# Antibody design against protein-L-isoaspartate O-methyltransferase

Target, protein-L-isoaspartate O-methyltransferase from the Microgenomates group: MTTREEMLETIRRYGVVDERVLAVLAGVDRAKFIAKEWKGVAYEDRPIPIGHEQTISQPYTVARMIELLVQSAKFIVQSSKVLEIGTGSGWQTGILAKLFAQVYSVEVIPELAERAGEILGKLKVQNAKLKVGDGKEGWREFAPYDGIICGANAQEAPRAWGDESKGGDEMGEF

Starting antibody Fv, numbered sequentially along each chain: VH: EVQLQESGPGLVKPGGSLSLSCAASGFTFSDYDMSWVRQTPERGLEWVAYIDDDGSITYAPSTVKGRFTVSRDNAKNTLYLQMNSLTSEDTAVYYCAASDLLWLGIFVYWGQGTLVTVSS VL: DIQMTQSPASLSASVGDRVTITCRASENVYLLLAWYQQKPGKSPKLLVYNADTLEEGVPSRFSGSGSGTDFSLTISSLQPEDFATYYCQHRLSDSVTFGSGTKLEIK

Predicted starting complex, target first:
């Protein structure tokens, strides 16, 4: 059974080197965001089903996307607010909340948004706001954002994301 | 008020078995991971069992793996430890401890401890 | 397994002294280190987590520092209630390991 330490070693071996990003991935437990029947493989470096034909993303992919966002020269991380498109399981949301001042997260699937909100509430994450909505529209109420990150399958940046970003789009696609 | 209360002290002969329980109150038990930690003056604090909030993941160090089994009943707000094949090395004060879900292994609530003695 | 080496094993000090206790991990544990205080006959009490974050209600004379493999706990001005045993603890892996403890005694 893959351990959390082995998950982090794999991520480091694949080239993620930012120690702050690695520490937050270690601290925000991926297993808490995974259904009971899948928890035995929680730390394997692969996507895992979370229902509604969605997955919690591969740990390396999440780590790399966040590292790229943190390395951007366009903002000061600890005073920044970010937009996440695709809350999904809420795991990436929880990691972002430990790195940035404010996180706004949009999820199109209501059941996933509700479950992620419950998990983040149990974890006492207080600086993340979630909404059910169309990710293509972003979240204009709290724009502009210092960065925007999304899950896999985003093929093109919608115009609204460009309009809501302070320095242009910051997108992770894997 | 948060309380964790281990079952009363136990005396058992080498090779024997003992079950411990820990009753929780004053907090939402199912929101916490739970652990058993034991202590002797000679060895200090030793983590001996872990179970996550919904009981899906358990872990024990090699010193007790296969002999100790942790379980929980969230409907009864109770943590359990089954200890088998006990030796004198298992004599210790046993604590139950609760950890915050975000920061695994950080023990925010502790029981008062119960003495387990393994001797002839 | 990641081993925790705690120094010194014991230490005598006077009220008002500044003391520093150290903890060394055999492998990188990032910031995932906690400190506990234990008084005789009592259970441990969390003081510091994530290397430098004080638990709610812990006096500001306590501070934690370090990252990676080298960590310290400092008490800036000892009070009578601070005479206790202090344990460091890592939590990087699926296991949890405590240091051997530092007993702080009144001189």
């Amino acid at each position: 059974m893959t351990t959390r330490e082995e998950m982090l070693e794999t991520i480091r071996r694949y080239g993620v080197v930012d120690e702050r990003v690695l520490a937050v991935l270690a601290g925000v437990d991926r297993a808490k965001f995974i259904a009971k029947e899948w928890k035995g493989v929680a730390y394997e470096d692969r996507p895992i089903p979370i229902g509604h034909e969605q997955t919690i993303s591969q740990p390396y992919t999440v780590a790399r996307m966040i590292e790229l966002l943190v390395q951007s020269a366009k903002f000061i991380v600890q005073s920044s607010k970010v937009l996440e498109i695709g809350t999904g399981s809420g795991w990436q949301t929880g990691i972002l909340a430990k790195l940035f001042a404010q996180v706004y997260s949009v999820e199109v699937i209501p059941e996933l948004a509700e479950r992620a909100g419950e998990i983040l509430g149990k974890l006492k994450v207080q600086n993340a706001k979630l909404k059910v909505g169309d990710g293509k529209e972003g979240w204009r109420e709290f724009a502009p954002y210092d960065g925007i990150i999304c899950g896999a399958n985003a093929q093109e940046a919608p115009r609204a994301w460009g309009d809501e970003s302070k320095g242009g789009d910051e997108m992770g696609e894997f | 008020e948060v309380q964790l209360q281990e079952s009363g002290p136990g005396l058992v002969k080498p090779g024997g078995s003992l079950s411990l329980s820990c009753a929780a109150s004053g907090f939402t038990f199912s929101d916490y991971d739970m652990s058993w930690v034991r202590q002797t003056p000679e060895r200090g604090l030793e983590w001996v069992a872990y179970i996550d909030d919904d009981g899906s993941i358990t872990y024990a160090p090699s010193t007790v793996k296969g002999r100790f089994t942790v379980s929980r009943d969230n409907a009864k707000n109770t943590l359990y430890l089954q200890m088998n094949s006990l030796t004198s090395e298992d004599t210790a004060v046993y604590y139950c401890a609760a950890s915050d879900l975000l920061w695994l292994g950080i023990f925010v609530y502790w029981g008062q401890g119960t003495l387990v003695t393994v001797s002839s | 397994d990641i081993q925790m080496t705690q120094s010194p094993a014991s230490l005598s000090a006077s009220v008002g002294d500044r003391v520093t206790i150290t903890c060394r991990a055999s492998e990188n544990v990032y910031l995932l280190l906690a400190w506990y205080q234990q008084k005789p006959g009592k259970s441990p009490k969390l003081l510091v987590y994530n290397a430098d974050t004080l638990e709610e209600g812990v006096p500001s004379r306590f501070s934690g520092s370090g990252s990676g493999t080298d960590f310290s706990l400092t008490i800036s001005s000892l009070q009578p209630e601070d005479f206790a045993t202090y344990y460091c603890q890592h939590r990087l892996s699926d296991s949890v390991t405590f240091g051997s403890g530092t007993k702080l005694e009144i001189k």

All structures and binding outcomes here are computed predictions, not measurements.

## 1. Light-chain 93

With threonine in place of light-chain Ser93, does the antibody bind more or less avidly?

Result: Apparently neither; predicted binding is about unchanged. This CDR-L3 residue still touches target Glu5 but loses its backbone hydrogen bond to target Arg4. The starting design remains the baseline.

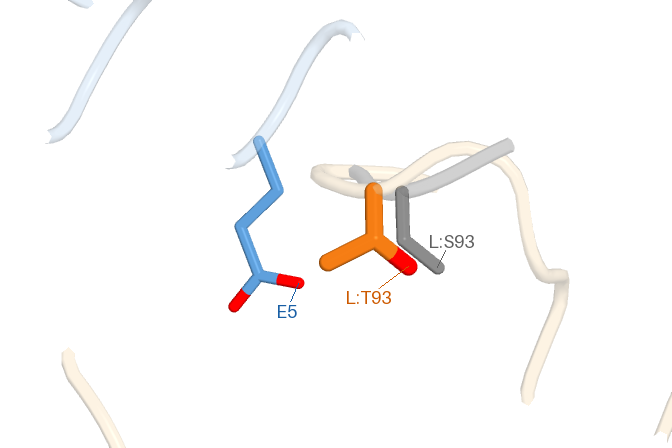
Threonine in place of light-chain Ser93 near target Glu5, with the old side chain gray, the new one orange and target residues blue. Each close-up shows one of several predicted models, with close polar atoms joined by dashes; the text counts only contacts that most of the models share.

## 2. Heavy-chain 53 and light-chain 32

With serine in place of heavy-chain Asp53 and tryptophan in place of light-chain Leu32, does the mutant hold on as well as before?

Result: No, it is predicted to hold on less well, so the baseline stays. In CDR-H2, serine forfeits aspartate's salt bridges to target Lys32 and Lys122. In CDR-L1, tryptophan trades contact with target Ala26 for Ala23 and Gly27, hydrogen-bonding to the Ala23 backbone. The lost charge pairs may outweigh this, but neither substitution is tested alone.

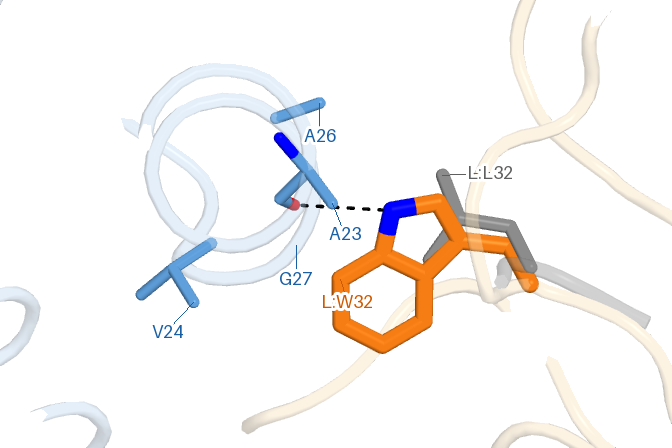
Tryptophan in place of light-chain Leu32, with target Ala23, Val24, Ala26 and Gly27.

## 3. Heavy-chain 104 and light-chain 32 and 92

True or false: with arginine in place of heavy-chain Leu104, tryptophan in place of light-chain Leu32 and lysine in place of light-chain Leu92, the mutant binds less tightly than the baseline.

Result: True; predicted binding is far weaker, and the mutant is dropped. In the baseline, Leu104 of CDR-H3 rests against target Arg4 and Asp29, Leu32 against target Ala26, and Leu92 against target Glu5. The mutant has no reliable modelled placement, so crowding or repulsion near target Arg4 is only a guess.

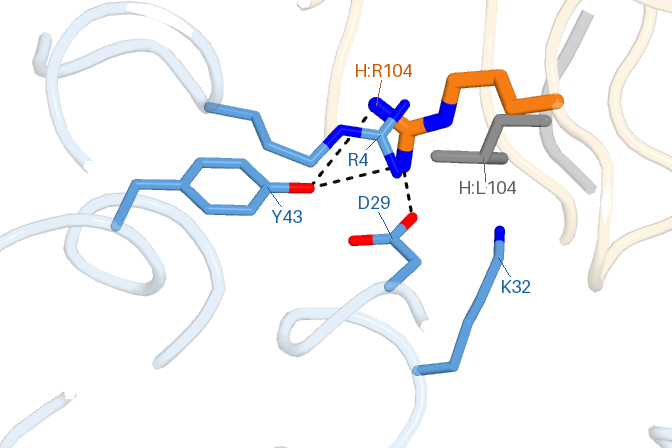
Arginine in place of heavy-chain Leu104, with target Arg4, Asp29, Lys32 and Tyr43.

## 4. Heavy-chain 102 and light-chain 92

Can a mutant with phenylalanine in place of both heavy-chain Leu102 and light-chain Leu92 out-bind the baseline?

Result: No, the prediction is roughly a tie, and the baseline stays. In CDR-H3, Phe102 keeps target Val28 and Lys98 but loses Leu123. In CDR-L3, Phe92 keeps target Glu5 and adds Leu8. These hydrophobic gains and losses may cancel.

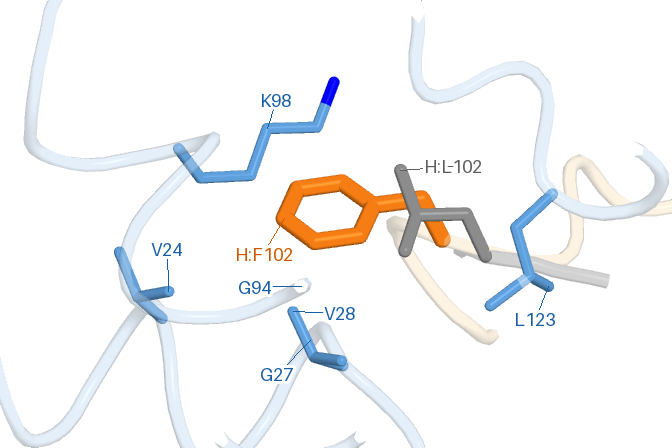
Phenylalanine in place of heavy-chain Leu102, with target Val28, Lys98, Leu123 and their neighbours.

## 5. Heavy-chain 53 and light-chain 32

Is a mutant with asparagine in place of heavy-chain Asp53 and lysine in place of light-chain Leu32 worth pursuing for binding?

Result: No, it is predicted to bind far worse, with no dependable binding position. Asparagine lacks the charge that pairs with target Lys32 and Lys122, while lysine puts a charge where leucine meets nonpolar target Ala26. Either could be responsible.

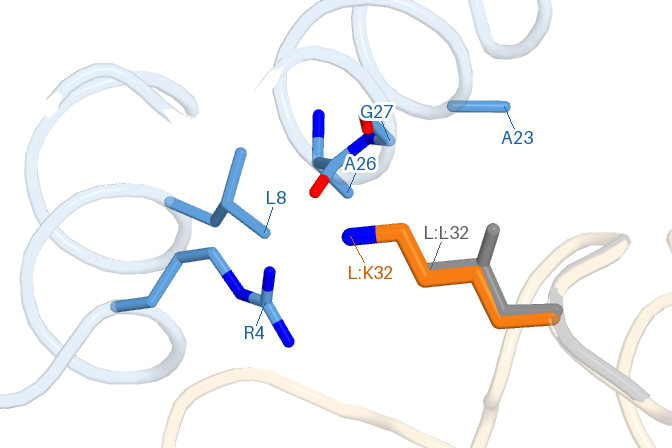
Lysine in place of light-chain Leu32, overlaid on the baseline pose near target Arg4, Ala23 and Ala26.

## 6. Heavy-chain 32 and 103 and light-chain 30

With isoleucine in place of heavy-chain Tyr32, serine in place of heavy-chain Trp103 and glutamate in place of light-chain Tyr30, is binding more or less avid?

Result: Far less avid, the prediction suggests, so the baseline stays. Tyr32 only grazes target Lys124, but Trp103 lies against target Gly27 and Lys98. Tyr30 hydrogen-bonds to target Arg12 and covers Glu19, Leu22 and Ala23. Losing these two broad aromatic surfaces is a plausible cause, though the mutant's placement is too uncertain to tell.

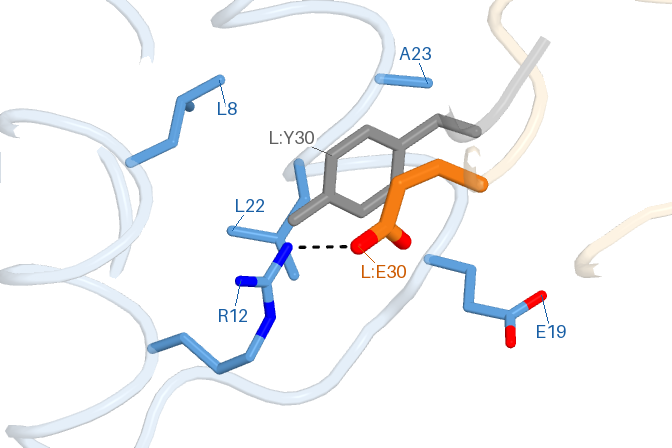
Glutamate in place of light-chain Tyr30, with target Arg12, Glu19, Leu22 and Ala23.

## 7. Heavy-chain 102

With arginine in place of heavy-chain Leu102, does the mutant hold on as well as before?

Result: Yes, and even better by prediction; it becomes the baseline. Leucine touches target Val28, Lys98 and Leu123, whereas arginine lies along target Lys124 and hydrogen-bonds through its backbone to Lys98. Nearby, heavy-chain Leu104 gains a backbone-to-backbone hydrogen bond with target Gly27, although heavy-chain Asp53 loses its bridge to target Lys122. Charge attraction cannot explain an arginine among lysines, so CDR-H3 may simply seat better.

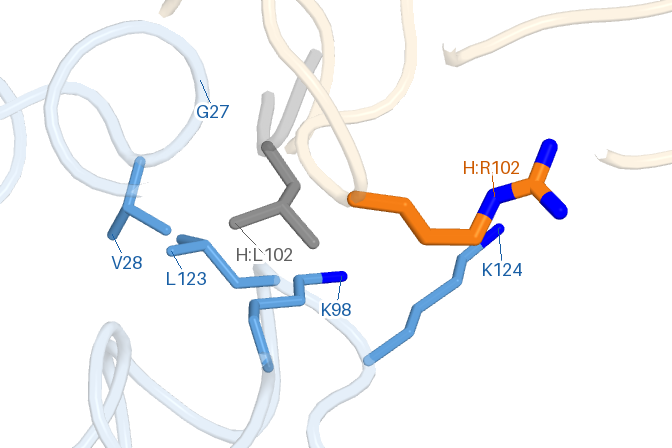
Arginine in place of heavy-chain Leu102, with target Gly27, Val28, Lys98, Leu123 and Lys124.

## 8. Heavy-chain 108 and light-chain 94

True or false: with aspartate in place of heavy-chain Val108 and glutamate in place of light-chain Asp94, the mutant binds less tightly than the baseline.

Result: False; it is predicted to bind more tightly, and both substitutions join the baseline. Position 108 of CDR-H3 has no lasting target contact before or after. In CDR-L3, Asp94 rests on target Thr3, while the longer glutamate only brushes target Thr3, Arg4 and Tyr43. The contacts do not explain the gain.

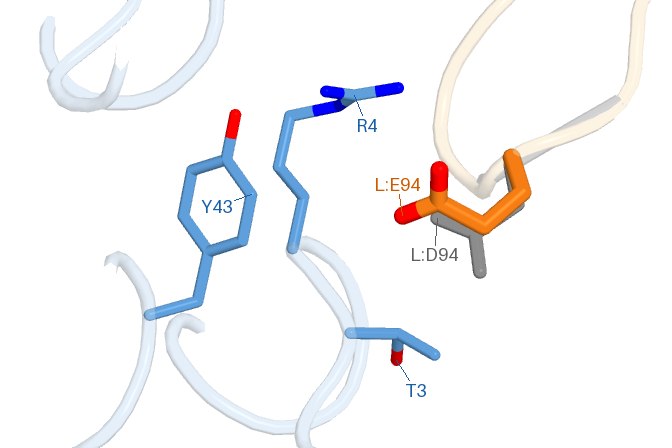
Glutamate in place of light-chain Asp94, with target Thr3, Arg4 and Tyr43.

## 9. Heavy-chain 100

Can a mutant with tyrosine in place of heavy-chain Asp100 out-bind the baseline?

Result: No, it falls far short in the prediction and is dropped. This CDR-H3 aspartate sits against target Lys124. Tyrosine keeps that contact, also touches target Lys122 and hydrogen-bonds to its backbone. Elsewhere, light-chain Tyr30 loses packing against target Arg12. Negative charge beside these lysines probably matters more than added surface.

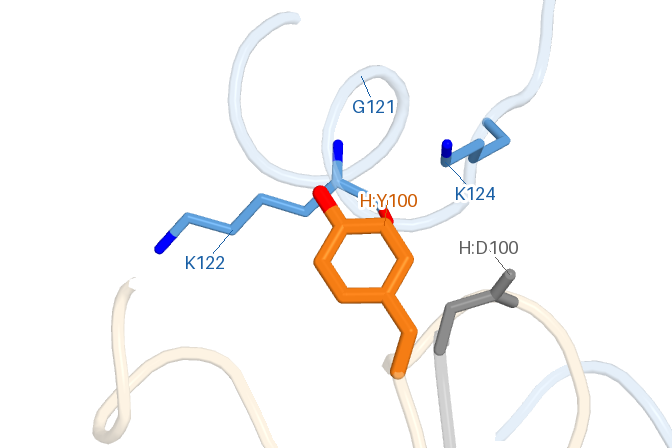
Tyrosine in place of heavy-chain Asp100, with target Gly121, Lys122 and Lys124.

## 10. Heavy-chain 102 and light-chain 31 and 93

Is a mutant with phenylalanine in place of heavy-chain Arg102, phenylalanine in place of light-chain Leu31 and threonine in place of light-chain Ser93 worth pursuing for binding?

Result: No, predicted binding is far worse. Phe102 nestles among target Val28, Lys98, Leu123 and Val125 but loses the backbone hydrogen bond to Lys98, and heavy-chain Leu104 slips off target Gly27 and Asp29. In CDR-L1, Phe31 keeps target Ala23 and adds Val24, while Thr93 retains the hydrogen bond to target Arg4. This mutant alone cannot apportion the loss.

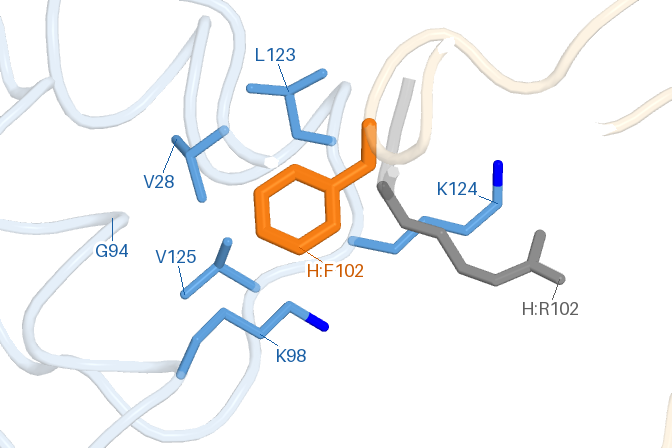
Phenylalanine in place of heavy-chain Arg102, with target Val28, Lys98, Leu123 and Val125.

## 11. Heavy-chain 102 and light-chain 93

With phenylalanine in place of heavy-chain Arg102 and threonine in place of light-chain Ser93, is binding more or less avid?

Result: Much less avid, it seems from the model, so the baseline stays. Phe102 touches target Val28, Lys98 and Val125, again without the hydrogen bond to Lys98. Thr93 touches target Glu5 but loses the bond to Arg4. The drop evidently does not require light-chain Phe31.

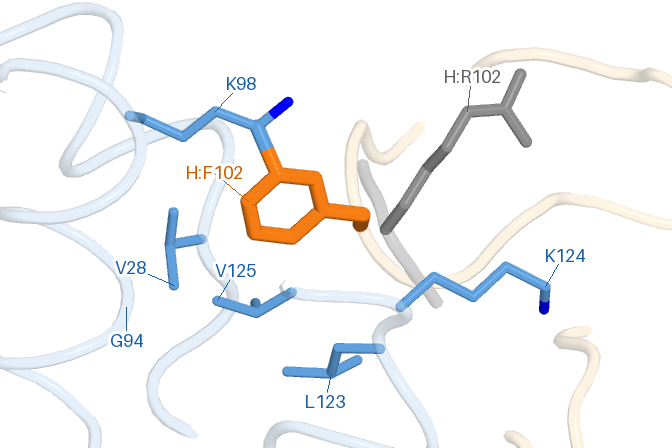
Phenylalanine in place of heavy-chain Arg102, near target Val28, Lys98 and Val125.

## 12. Light-chain 31

With only phenylalanine in place of light-chain Leu31, does the mutant hold on as well as before?

Result: No, its predicted hold is far weaker, and it is dropped. Leucine touches target Ala23, but the ring finds no consistent partner. Light-chain Tyr30 loses packing against target Leu8 and Arg12, and heavy-chain Ser56 against target Lys36. In this background, the extra bulk may shift the whole antibody.

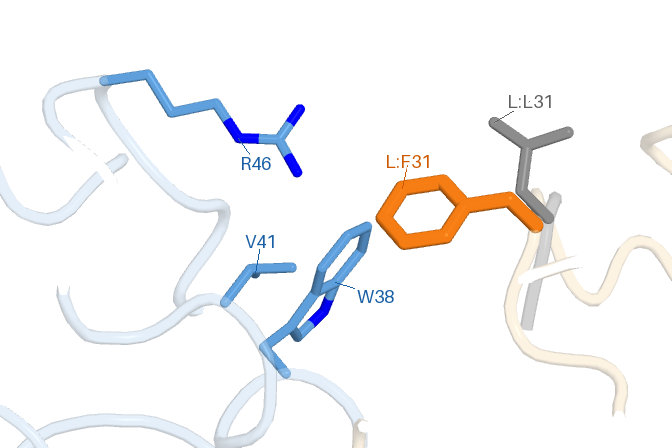
Phenylalanine in place of light-chain Leu31, with the baseline antibody overlaid on the new pose, and target Trp38, Val41 and Arg46.

## 13. Heavy-chain 102

True or false: with only phenylalanine in place of heavy-chain Arg102, the mutant binds less tightly than the baseline.

Result: True; this substitution alone greatly weakens predicted binding, so arginine stays. The ring touches target Val28, Gly94, Lys98, Leu123 and Val125, yet the hydrogen bond to Lys98 disappears, as does heavy-chain Leu104's packing on target Gly27. Phenylalanine seems to seat the loop much as leucine does, which fits the tie in mutant 4.

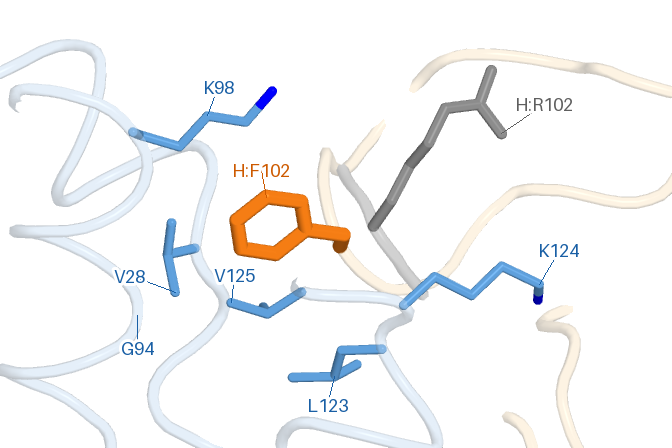
Phenylalanine in place of heavy-chain Arg102, among target Val28, Gly94, Lys98, Leu123 and Val125.

## 14. Heavy-chain 102 and 105 and light-chain 93

Can a mutant with phenylalanine in place of heavy-chain Arg102, methionine in place of heavy-chain Gly105 and threonine in place of light-chain Ser93 out-bind the baseline?

Result: No, it is predicted to fall far short and is dropped. Position 105 of CDR-H3 makes no lasting target contact with either residue. Phe102 again trades the bond to target Lys98 for nonpolar contacts, and Thr93 loses the bond to target Arg4. Phe102 may well account for the loss.

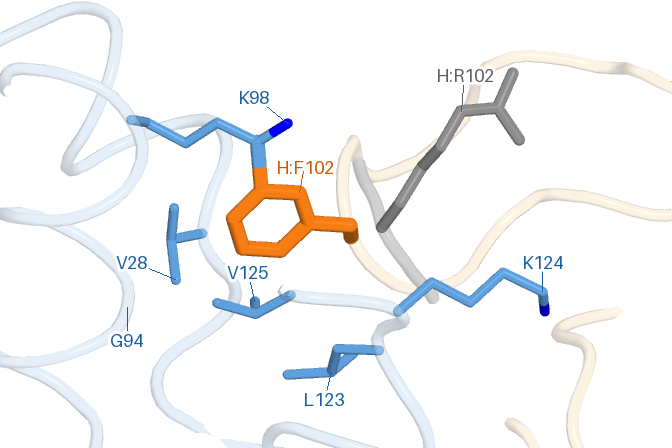
Phenylalanine in place of heavy-chain Arg102, beside target Val28, Lys98, Leu123 and Val125.

## 15. Heavy-chain 31, 50 and 53

Is a heavy-chain mutant with arginine in place of Asp31, phenylalanine in place of Tyr50 and methionine in place of Asp53 worth pursuing for binding?

Result: No, it is expected to bind far worse. In CDR-H1, Arg31 still touches target Lys122, now with a like charge. In CDR-H2, Phe50 loses a faint contact with target Lys32, and Met53 merely grazes that lysine instead of forming a salt bridge. Removing acids from a lysine-facing surface is the likely cause, though none of the substitutions is isolated.

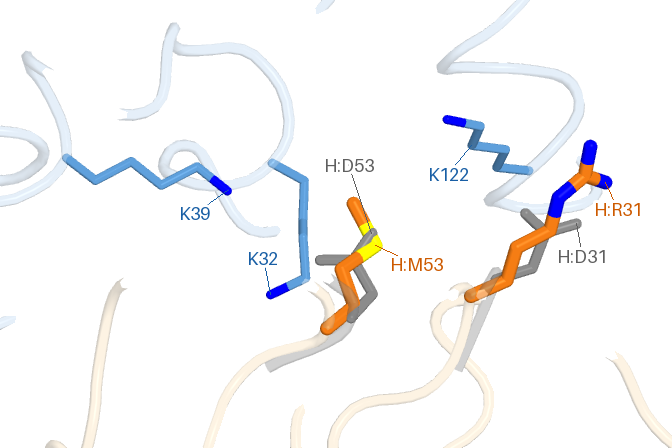
Methionine in place of heavy-chain Asp53 and arginine in place of heavy-chain Asp31, with target Lys32, Lys39 and Lys122.

## 16. Light-chain 31, 91 and 93

With phenylalanine in place of Leu31, serine in place of Arg91 and threonine in place of Ser93, all light-chain, is binding more or less avid?

Result: More avid, by prediction, and all three join the baseline. Phe31 keeps contact with target Ala23, and Thr93 keeps the bond to target Arg4 while touching Glu5. In CDR-L3, Arg91 sits close to the like charge of target Arg4, which serine only brushes. Relief of that repulsion may explain the gain, since Phe31 alone is harmful and Thr93 earlier neutral, but Ser91 is never tested alone.

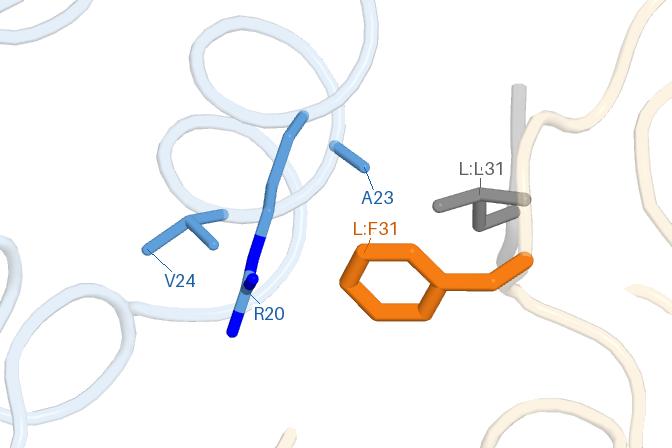
Phenylalanine in place of light-chain Leu31, with target Arg20, Ala23 and Val24.

## The final design

Mutant 16 is the best overall, predicted to bind far better than the start through a confidently modelled interface. It carries heavy-chain Arg102 and Asp108 and light-chain Phe31, Ser91, Thr93 and Glu94.

Final sequence: VH: EVQLQESGPGLVKPGGSLSLSCAASGFTFSDYDMSWVRQTPERGLEWVAYIDDDGSITYAPSTVKGRFTVSRDNAKNTLYLQMNSLTSEDTAVYYCAASDLRWLGIFDYWGQGTLVTVSS VL: DIQMTQSPASLSASVGDRVTITCRASENVYFLLAWYQQKPGKSPKLLVYNADTLEEGVPSRFSGSGSGTDFSLTISSLQPEDFATYYCQHSLTESVTFGSGTKLEIK

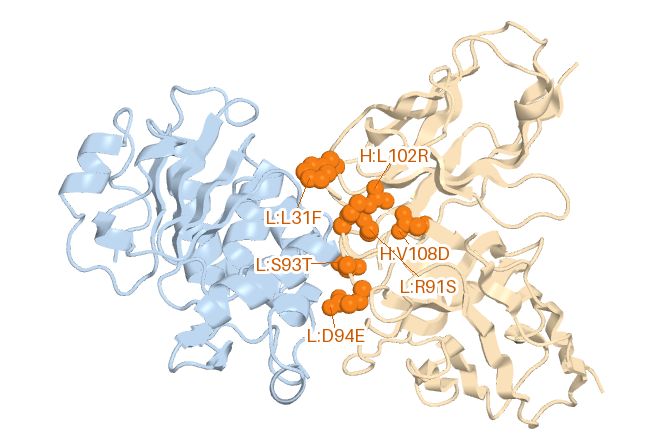
The final complex, with the target pale blue, the antibody pale orange and side chains that differ from the start as orange spheres.

## What this target wants from a binder

The predictions favor acids facing the target's lysines. In the final model, heavy-chain Asp31 pairs with target Lys122, Asp33 with Lys32, Asp52 to Asp54 with Lys39, and Asp100 with Lys124. They also favor arginine over leucine or phenylalanine at heavy-chain 102, with Trp103 and Leu104 lying against target Gly27.

On the light chain, they favor keeping aromatic Tyr30 and nonpolar Leu32 against the target helix bearing Ala23. Near target Arg4, the best design has a small, neutral light-chain residue 91 and backbone hydrogen bonds from light-chain 92 and 93.

The predictions argue against stripping those acids, placing positive charge beside target Arg4, or adding aromatic bulk merely to gain contacts. Light-chain Phe31 is favored only together with Ser91 and Thr93.